Interviewer: The starting design is a 79-residue minibinder against an HRDC domain-containing protein from Flavobacterium.

The target: MNVKHFRVRVSGEHLQNDQNAINQFLNEVTVQKTATNFIAGMIDYWSVLVFYEPKILKPRESKESEKVSVLNYDELSQEEKNTLSSLKSWRTEKSSKLGLPQYMICHNSELMTIAKIRPHSIDELKRIKGFGENKISRYGNDIISLLQAS

The binder: SQEDEDTLYELMRRVVMAFAQNPPPAESVQLALDDLVDAIRYLGLSYEQQVANLNYYLRENPAPGVDKEEILRRIRRML

Predicted structure:
């Protein structure tokens, strides 16, 4: 846990500059909590303590290490690459319909893993790294149906 | 959020692993970069944040022979 202090003066001339400084810092770190206090005096300002970690995600120590992941496209056979193309087309349709970026539906590595292991059921999707209950609930039936039709 | 941070870490890890291969497979590299850059754009993160994130990642997870500057150049060009 790290801490940094900022002073955000409320006068119009200084406010924007002081806000820019804290906002730039907030973009560079993961904020854990803040503590603020208004200090009244000859110059009014907000005293801000930002409790933070570097903006690097520590891996969760979890059961994810036991799950399957395919990271190398060249490990896929031609049939598996064809399956991947179908999955990518499906993801493009979902992205358009839901207004979500493609990675929020499925990562390319998750699609490669699906193409490789070719799950036959919802329970087999649980083996895929990064594929939690939310993704299975939202997309699992579509994926299984797509694989059965091909 | 914590899920977003876990996702960014995993996507960064996948980019570094693709580049660590000798030679880096072009399709695997592009697929990994596509995921990472899509997440960077959606979350509104800056290129400078990715410089810091990659530097920190490689300090904690050394990858000799990985061309860090090429990774960063590819990210910048795609953003």
């Amino acid at each position: 846990m790290n801490v940094k202090h900022f002073r955000v003066r409320v006068s119009g001339e200084h406010l924007q500059n002081d806000q820019n400084a804290i906002n730039q810092f907030l973009n560079e770190v993961t904020v854990q909590k803040t503590a603020t206090n208004f200090i009244a005096g000859m110059i009014d300002y907000w005293s801000v303590l930002v409790f933070y970690e570097p903006k690097i995600l520590k891996p969760r120590e979890s059961k994810e290490s036991e799950k399957v992941s395919v990271l190398n496209y060249d490990e896929l056979s031609q049939e598996e690459k064809n399956t991947l193309s179908s999955l990518k087309s499906w993801r493009t349709e979902k992205s358009s319909k839901l207004g979500l970026p493609q990675y929020m539906i499925c990562h390319n590595s998750e699609l490669m893993t699906i193409a490789k292991i070719r799950p036959h059921s919802i329970d087999e999707l649980k083996r895929i790294k990064g594929f939690g209950e939310n993704k299975i609930s939202r997309y699992g039936n579509d994926i299984i149906s797509l694989l059965q039709a091909s | 959020s914590q899920e977003d941070e876990d996702t960014l870490y995993e996507l960064m890890r996948r980019v570094v692993m693709a580049f660590a291969q000798n030679p880096p497979p072009a399709e695997s590299v592009q697929l990994a970069l596509d995921d990472l850059v899509d997440a960077i754009r959606y979350l509104g993160l800056s290129y400078e944040q990715q410089v810091a994130n990659l530097n920190y990642y490689l300090r904690e997870n050394p990858a000799p022979g990985v061309d860090k500057e090429e990774i960063l150049r590819r990210i910048r060009r795609m953003l």

How does it sit?

Designer: Its second helix lies along target Y73, Y103, H107 and N108. The first helix meets target L71, Y103 and H107, and the third reaches the loop around target I56. All structures and binding effects here are computed, not measured.

Interviewer: The first trial is L8Y, in helix 1, where the binder's leucine only grazes target L57. In what direction, if any, would binding move?

Designer: Upward, the prediction says. The tyrosine rests against target L57, perhaps because its larger ring spans the gap, and binder L11 gains contact with target Y103. This becomes the current lead.

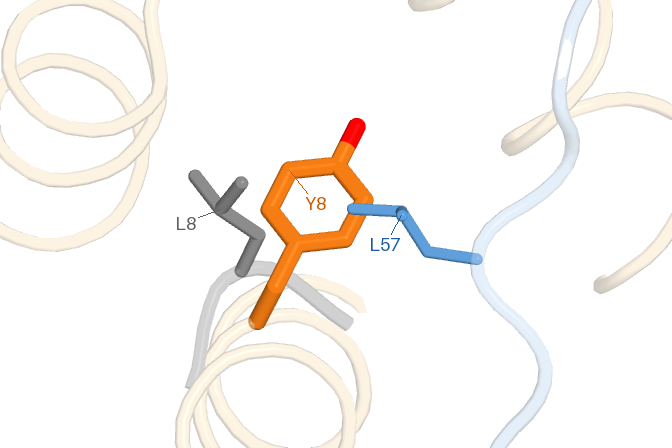
L8Y beside target L57, with the old side chain gray, the new one orange and target residues blue. In every panel, a dashed line is a polar contact in that particular model; only those that persist from model to model count as bonds in the text.

Interviewer: Binder N53, in helix 3, touches target L57 and hydrogen-bonds to its backbone. What's the predicted effect of N53R?

Designer: Positive, so it joins L8Y in the current lead. The contacts don't explain why: the arginine finds no lasting partner, and binder Y8 loses touch with target L57.

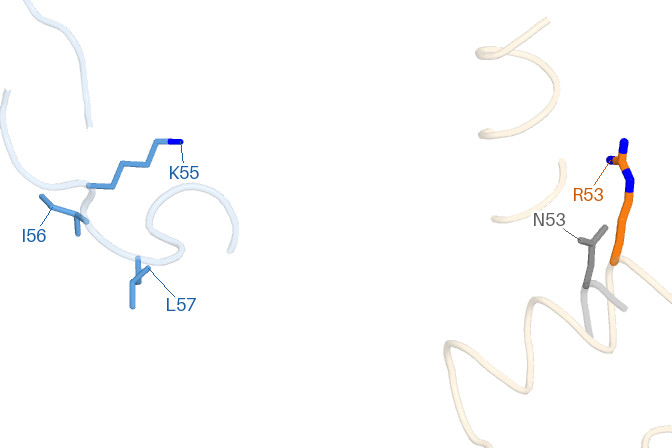
N53R with target K55, I56 and L57.

Interviewer: In helix 2, binder D35 sits against target H107 and N108, hydrogen-bonding to the latter's backbone and side chain. Any binding penalty from D35N?

Designer: Yes, a large predicted one, with no reliable placement of the binder. Asparagine keeps the shape but loses the charge and swaps an acceptor oxygen for a donor group, which may disrupt those bonds.

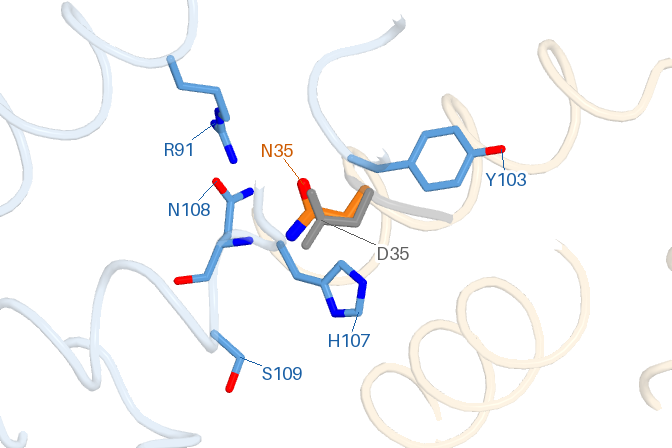
D35N on the earlier pose, with target R91, Y103, H107, N108 and S109.

Interviewer: Binder L31, in helix 2, nestles against target Y73, N108 and M112, and its backbone hydrogen-bonds to N108. Would binding be better or worse after L31D?

Designer: Far worse, as modelled, and the binding position becomes uncertain. A short, charged side chain probably pays to shed water here without replacing leucine's hydrophobic packing.

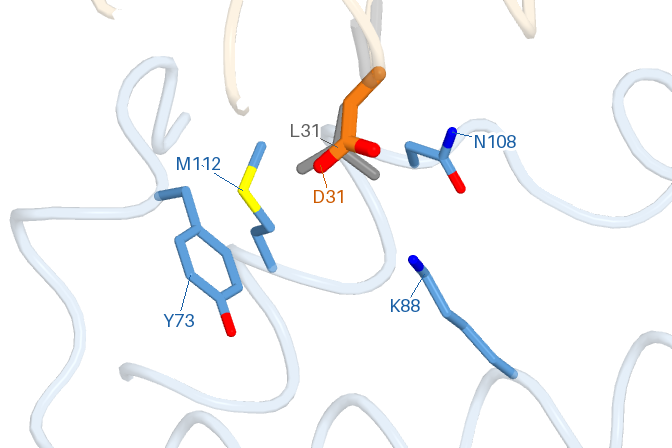
L31D on the earlier pose, with target Y73, K88, N108 and M112.

Interviewer: In helix 1, binder L11 lies against target Y103 and H107. Which way, if any, would L11T move binding?

Designer: Sharply downward in the prediction, with no dependable arrangement to inspect. Threonine is shorter, more polar and less suited to a helix, so it may fit those rings poorly.

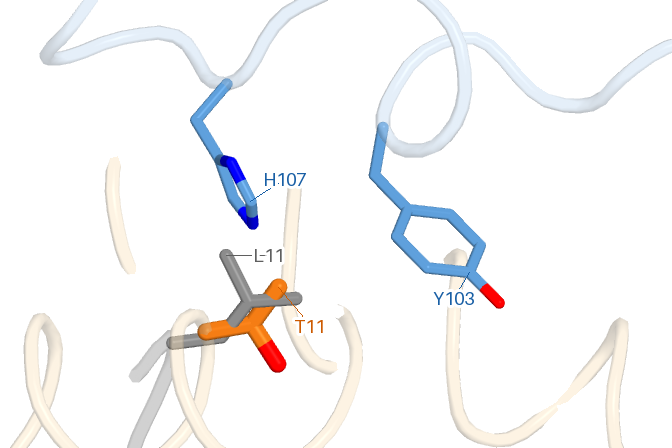
L11T with target Y103 and H107.

Interviewer: Back to binder D35, with its hydrogen bonds to target N108. What's the expected effect of D35T?

Designer: Strongly negative, and no convincing complex emerges. Threonine's hydroxyl probably cannot stand in for the carboxylate.

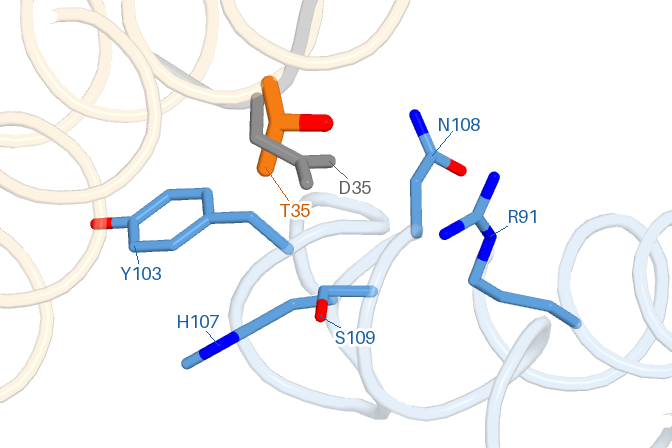
D35T on the earlier pose, with target R91, Y103, H107, N108 and S109.

Interviewer: Binder R14, in helix 1, leans on target H107 and S109. Any binding penalty from R14Q?

Designer: None; it's a predicted bonus, and the current lead takes it on. Glutamine touches target L71 and hydrogen-bonds to target S109. A smaller, neutral side chain may settle more easily between those nonpolar and polar neighbours.

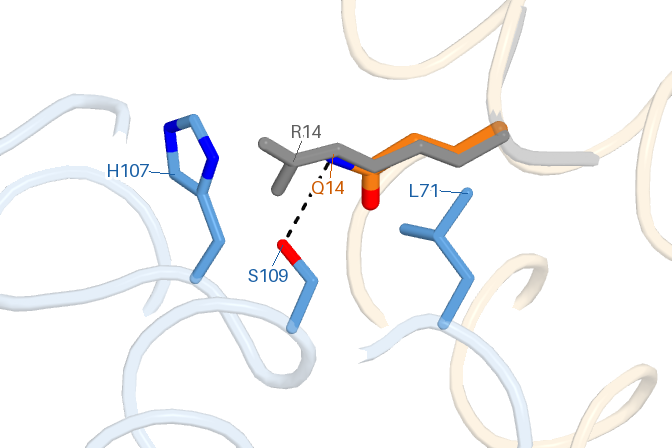
R14Q with target L71, H107 and S109, the old binder overlaid on the new pose.

Interviewer: Binder D38, in helix 2, touches target Y103 and hydrogen-bonds to the backbone of target Q102. Better or worse binding after D38E?

Designer: Better, as computed. Glutamate contacts target P101, Q102 and Y103 and bonds to the backbones of Q102 and Y103, probably helped by its extra reach. Binder Q14 loses its bond to target S109, but the substitution carries forward.

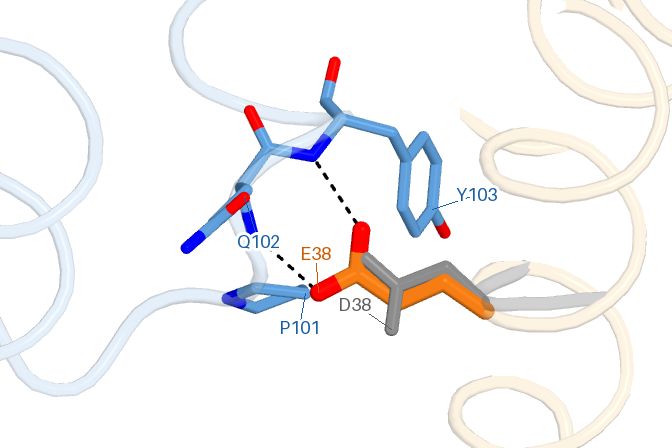
D38E with target P101, Q102 and Y103, the old binder overlaid on the new pose.

Interviewer: Binder Y56, in helix 3, rests on target I56. In what direction would Y56R move binding?

Designer: No direction; predicted binding stays about level, and the current lead stands. Arginine makes no persistent contact, suggesting that the tyrosine's packing adds little.

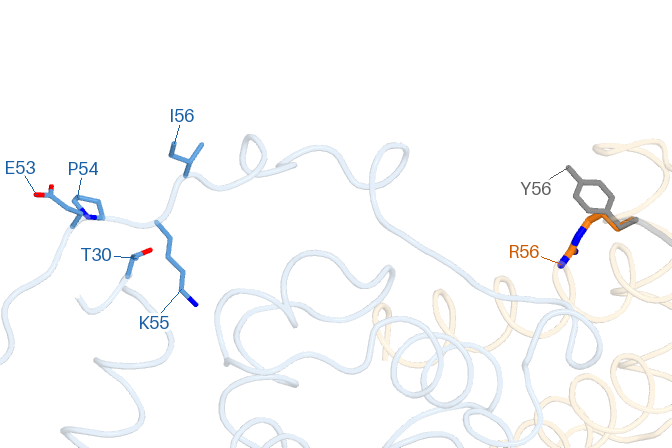
Y56R with target T30, E53, P54, K55 and I56.

Interviewer: Binder D35 now touches target Y103 as well as H107 and N108, and still bonds to N108. Any penalty from D35T in this background?

Designer: Yes, a heavy one is predicted again, with no trustworthy placement. The gains at binder positions 14 and 38 apparently cannot cover for the aspartate.

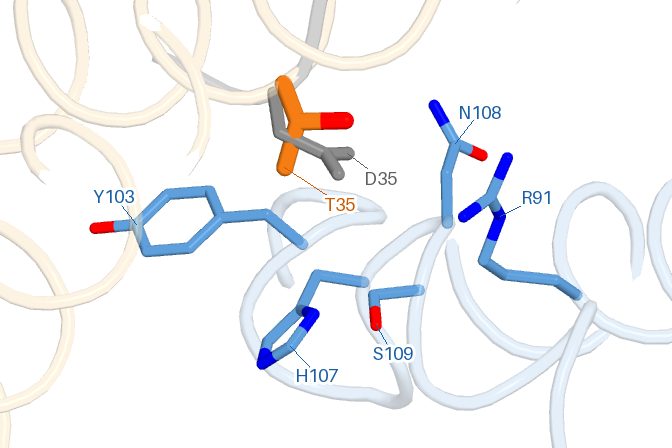
D35T on the earlier pose, with target R91, Y103, H107, N108 and S109.

Interviewer: Binder E38 lies along target P101 to Y103, hydrogen-bonding to the backbone there. Would E38F bind better or worse?

Designer: Far worse, by prediction, and where it would sit is unclear. Phenylalanine's ring cannot make those hydrogen bonds, and its bulk may crowd the site.

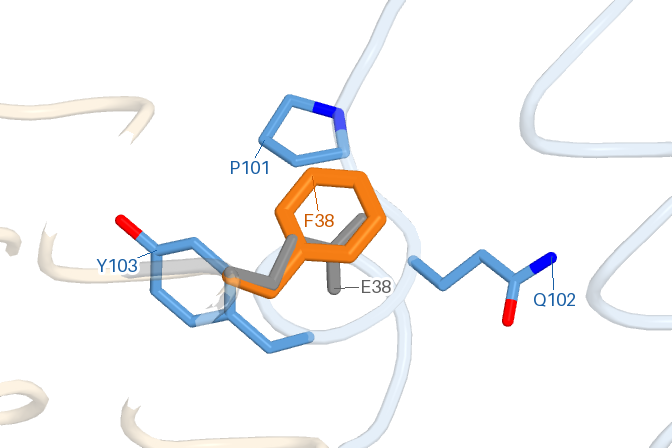
E38F on the earlier pose, with target P101, Q102 and Y103.

Interviewer: E38L puts leucine in place of that same backbone-bonding glutamate. Which way would binding go?

Designer: Downward in the model, though less steeply. Leucine keeps only target Y103. The binder shifts, its first residues meeting target K4, H5 and R7 while its M17 leaves target L71. Both hydrophobic replacements suggest that packing alone cannot replace the hydrogen bonds.

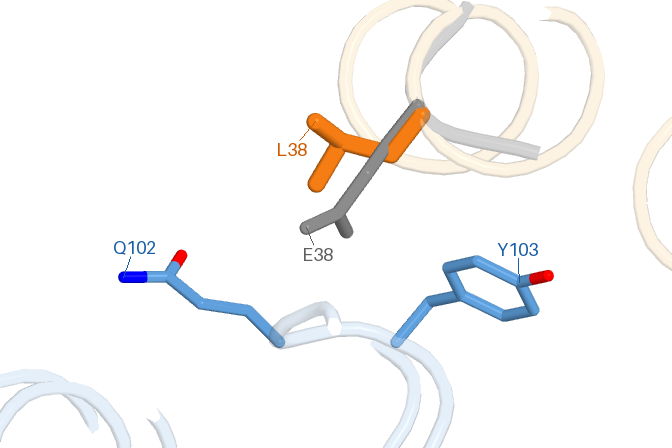
E38L with target Q102 and Y103, the old binder overlaid on the new pose.

Interviewer: Binder Y9, in helix 1, touches target I56. What's the predicted effect of Y9I?

Designer: Neutral, so the current lead keeps tyrosine. Isoleucine has no stable target partner, another sign that contact with target I56 may matter little.

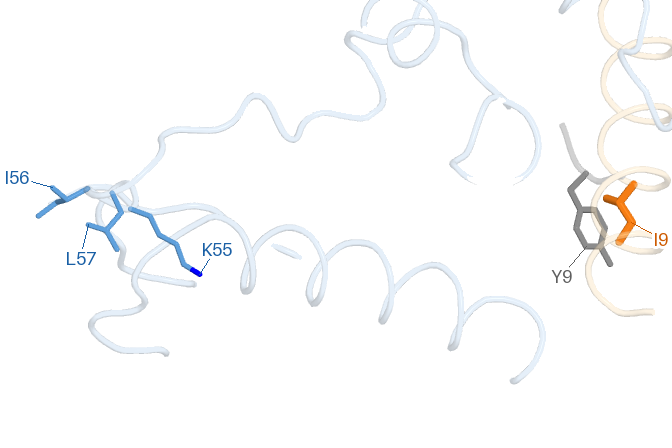
Y9I with target K55, I56 and L57.

Interviewer: Binder R13, in helix 1, sits near another positive charge, target K129. Any binding penalty from R13V?

Designer: Yes, a large one is expected. Valine holds no regular contact, and the binder shifts, although its Q14 regains the bond to target S109. The contacts don't explain the loss; valine's weak preference for helices might contribute.

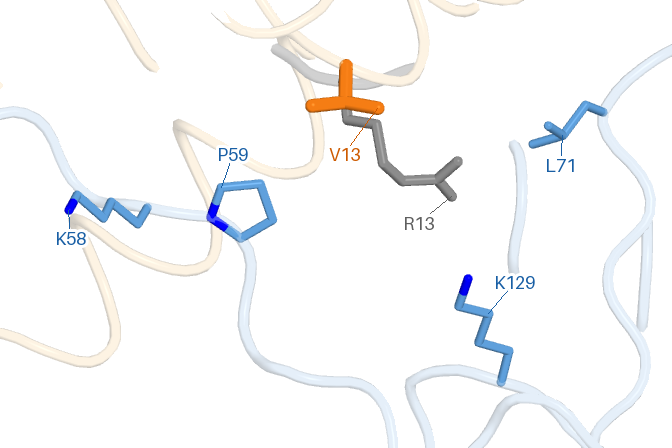
R13V with target K58, P59, L71 and K129.

Interviewer: Returning to binder L11, against target Y103 and H107, would L11M bind better or worse?

Designer: Far worse, as computed. Methionine touches the same residues, so the contacts give no clear reason. Taken with threonine, it suggests that leucine's particular shape matters.

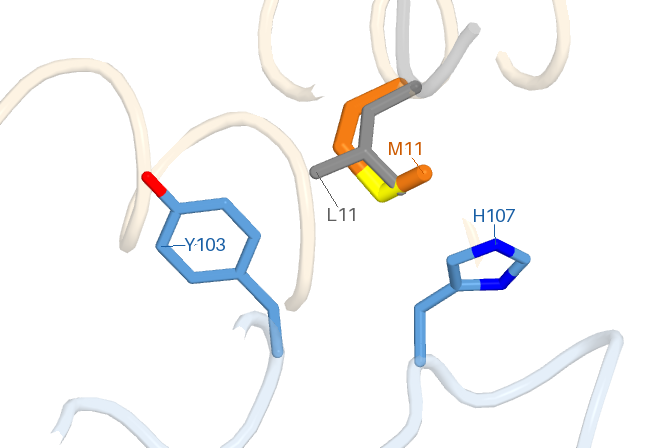
L11M with target Y103 and H107.

Interviewer: D35E lengthens the binder's aspartate that bonds to target N108. In what direction, if any, would binding move?

Designer: Steeply downward, the model says, leaving no well-defined complex. The charge survives, but the extra carbon probably misplaces it. With asparagine and threonine also losing, both charge and length seem necessary.

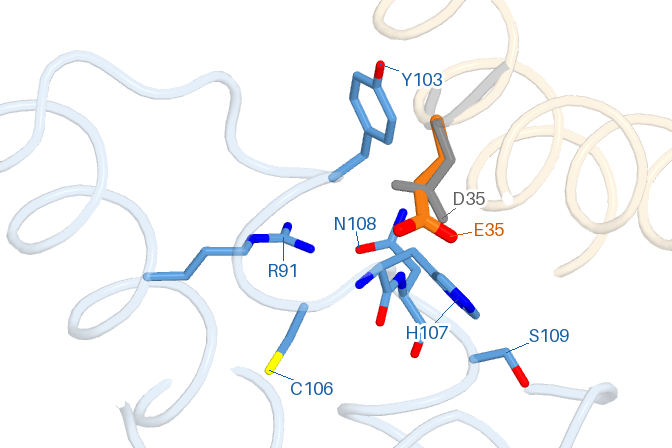
D35E on the earlier pose, with target R91, Y103, C106, H107, N108 and S109.

Interviewer: Which design comes out best overall?

Designer: The one carrying L8Y, R14Q, D38E and N53R, predicted to bind far better than the start, with a confidently modelled interface.

Its sequence: SQEDEDTYYELMRQVVMAFAQNPPPAESVQLALDDLVEAIRYLGLSYEQQVARLNYYLRENPAPGVDKEEILRRIRRML

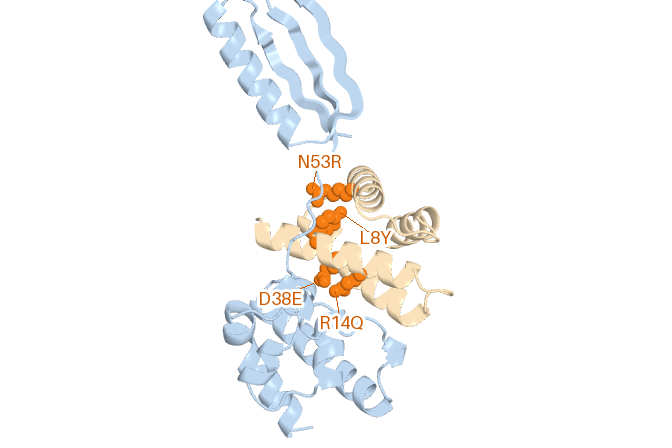
The final complex, with the target pale blue, the binder pale orange and side chains changed from the start as orange spheres.

Interviewer: What does this target want from a binder?

Designer: The predictions favor precisely placed acids and leucines. On the binder's second helix, that means leucine at 31 against target Y73 and M112, aspartate at 35 bonding to target N108, and glutamate at 38 reaching the backbone of target Q102 and Y103. On its first helix, they favor leucine at 11 against target Y103 and H107, and glutamine at 14 beside target L71.

They also prefer tyrosine at binder position 8 and arginine at 53, though neither keeps a lasting target contact, while positions 9 and 56 tolerate the substitutions tried. They argue against an acid at 31, hydrophobic side chains at 38, and trading the arginine at 13 for valine, despite the like charge nearby. At 11 and 35, even chemically similar replacements carry a large predicted cost.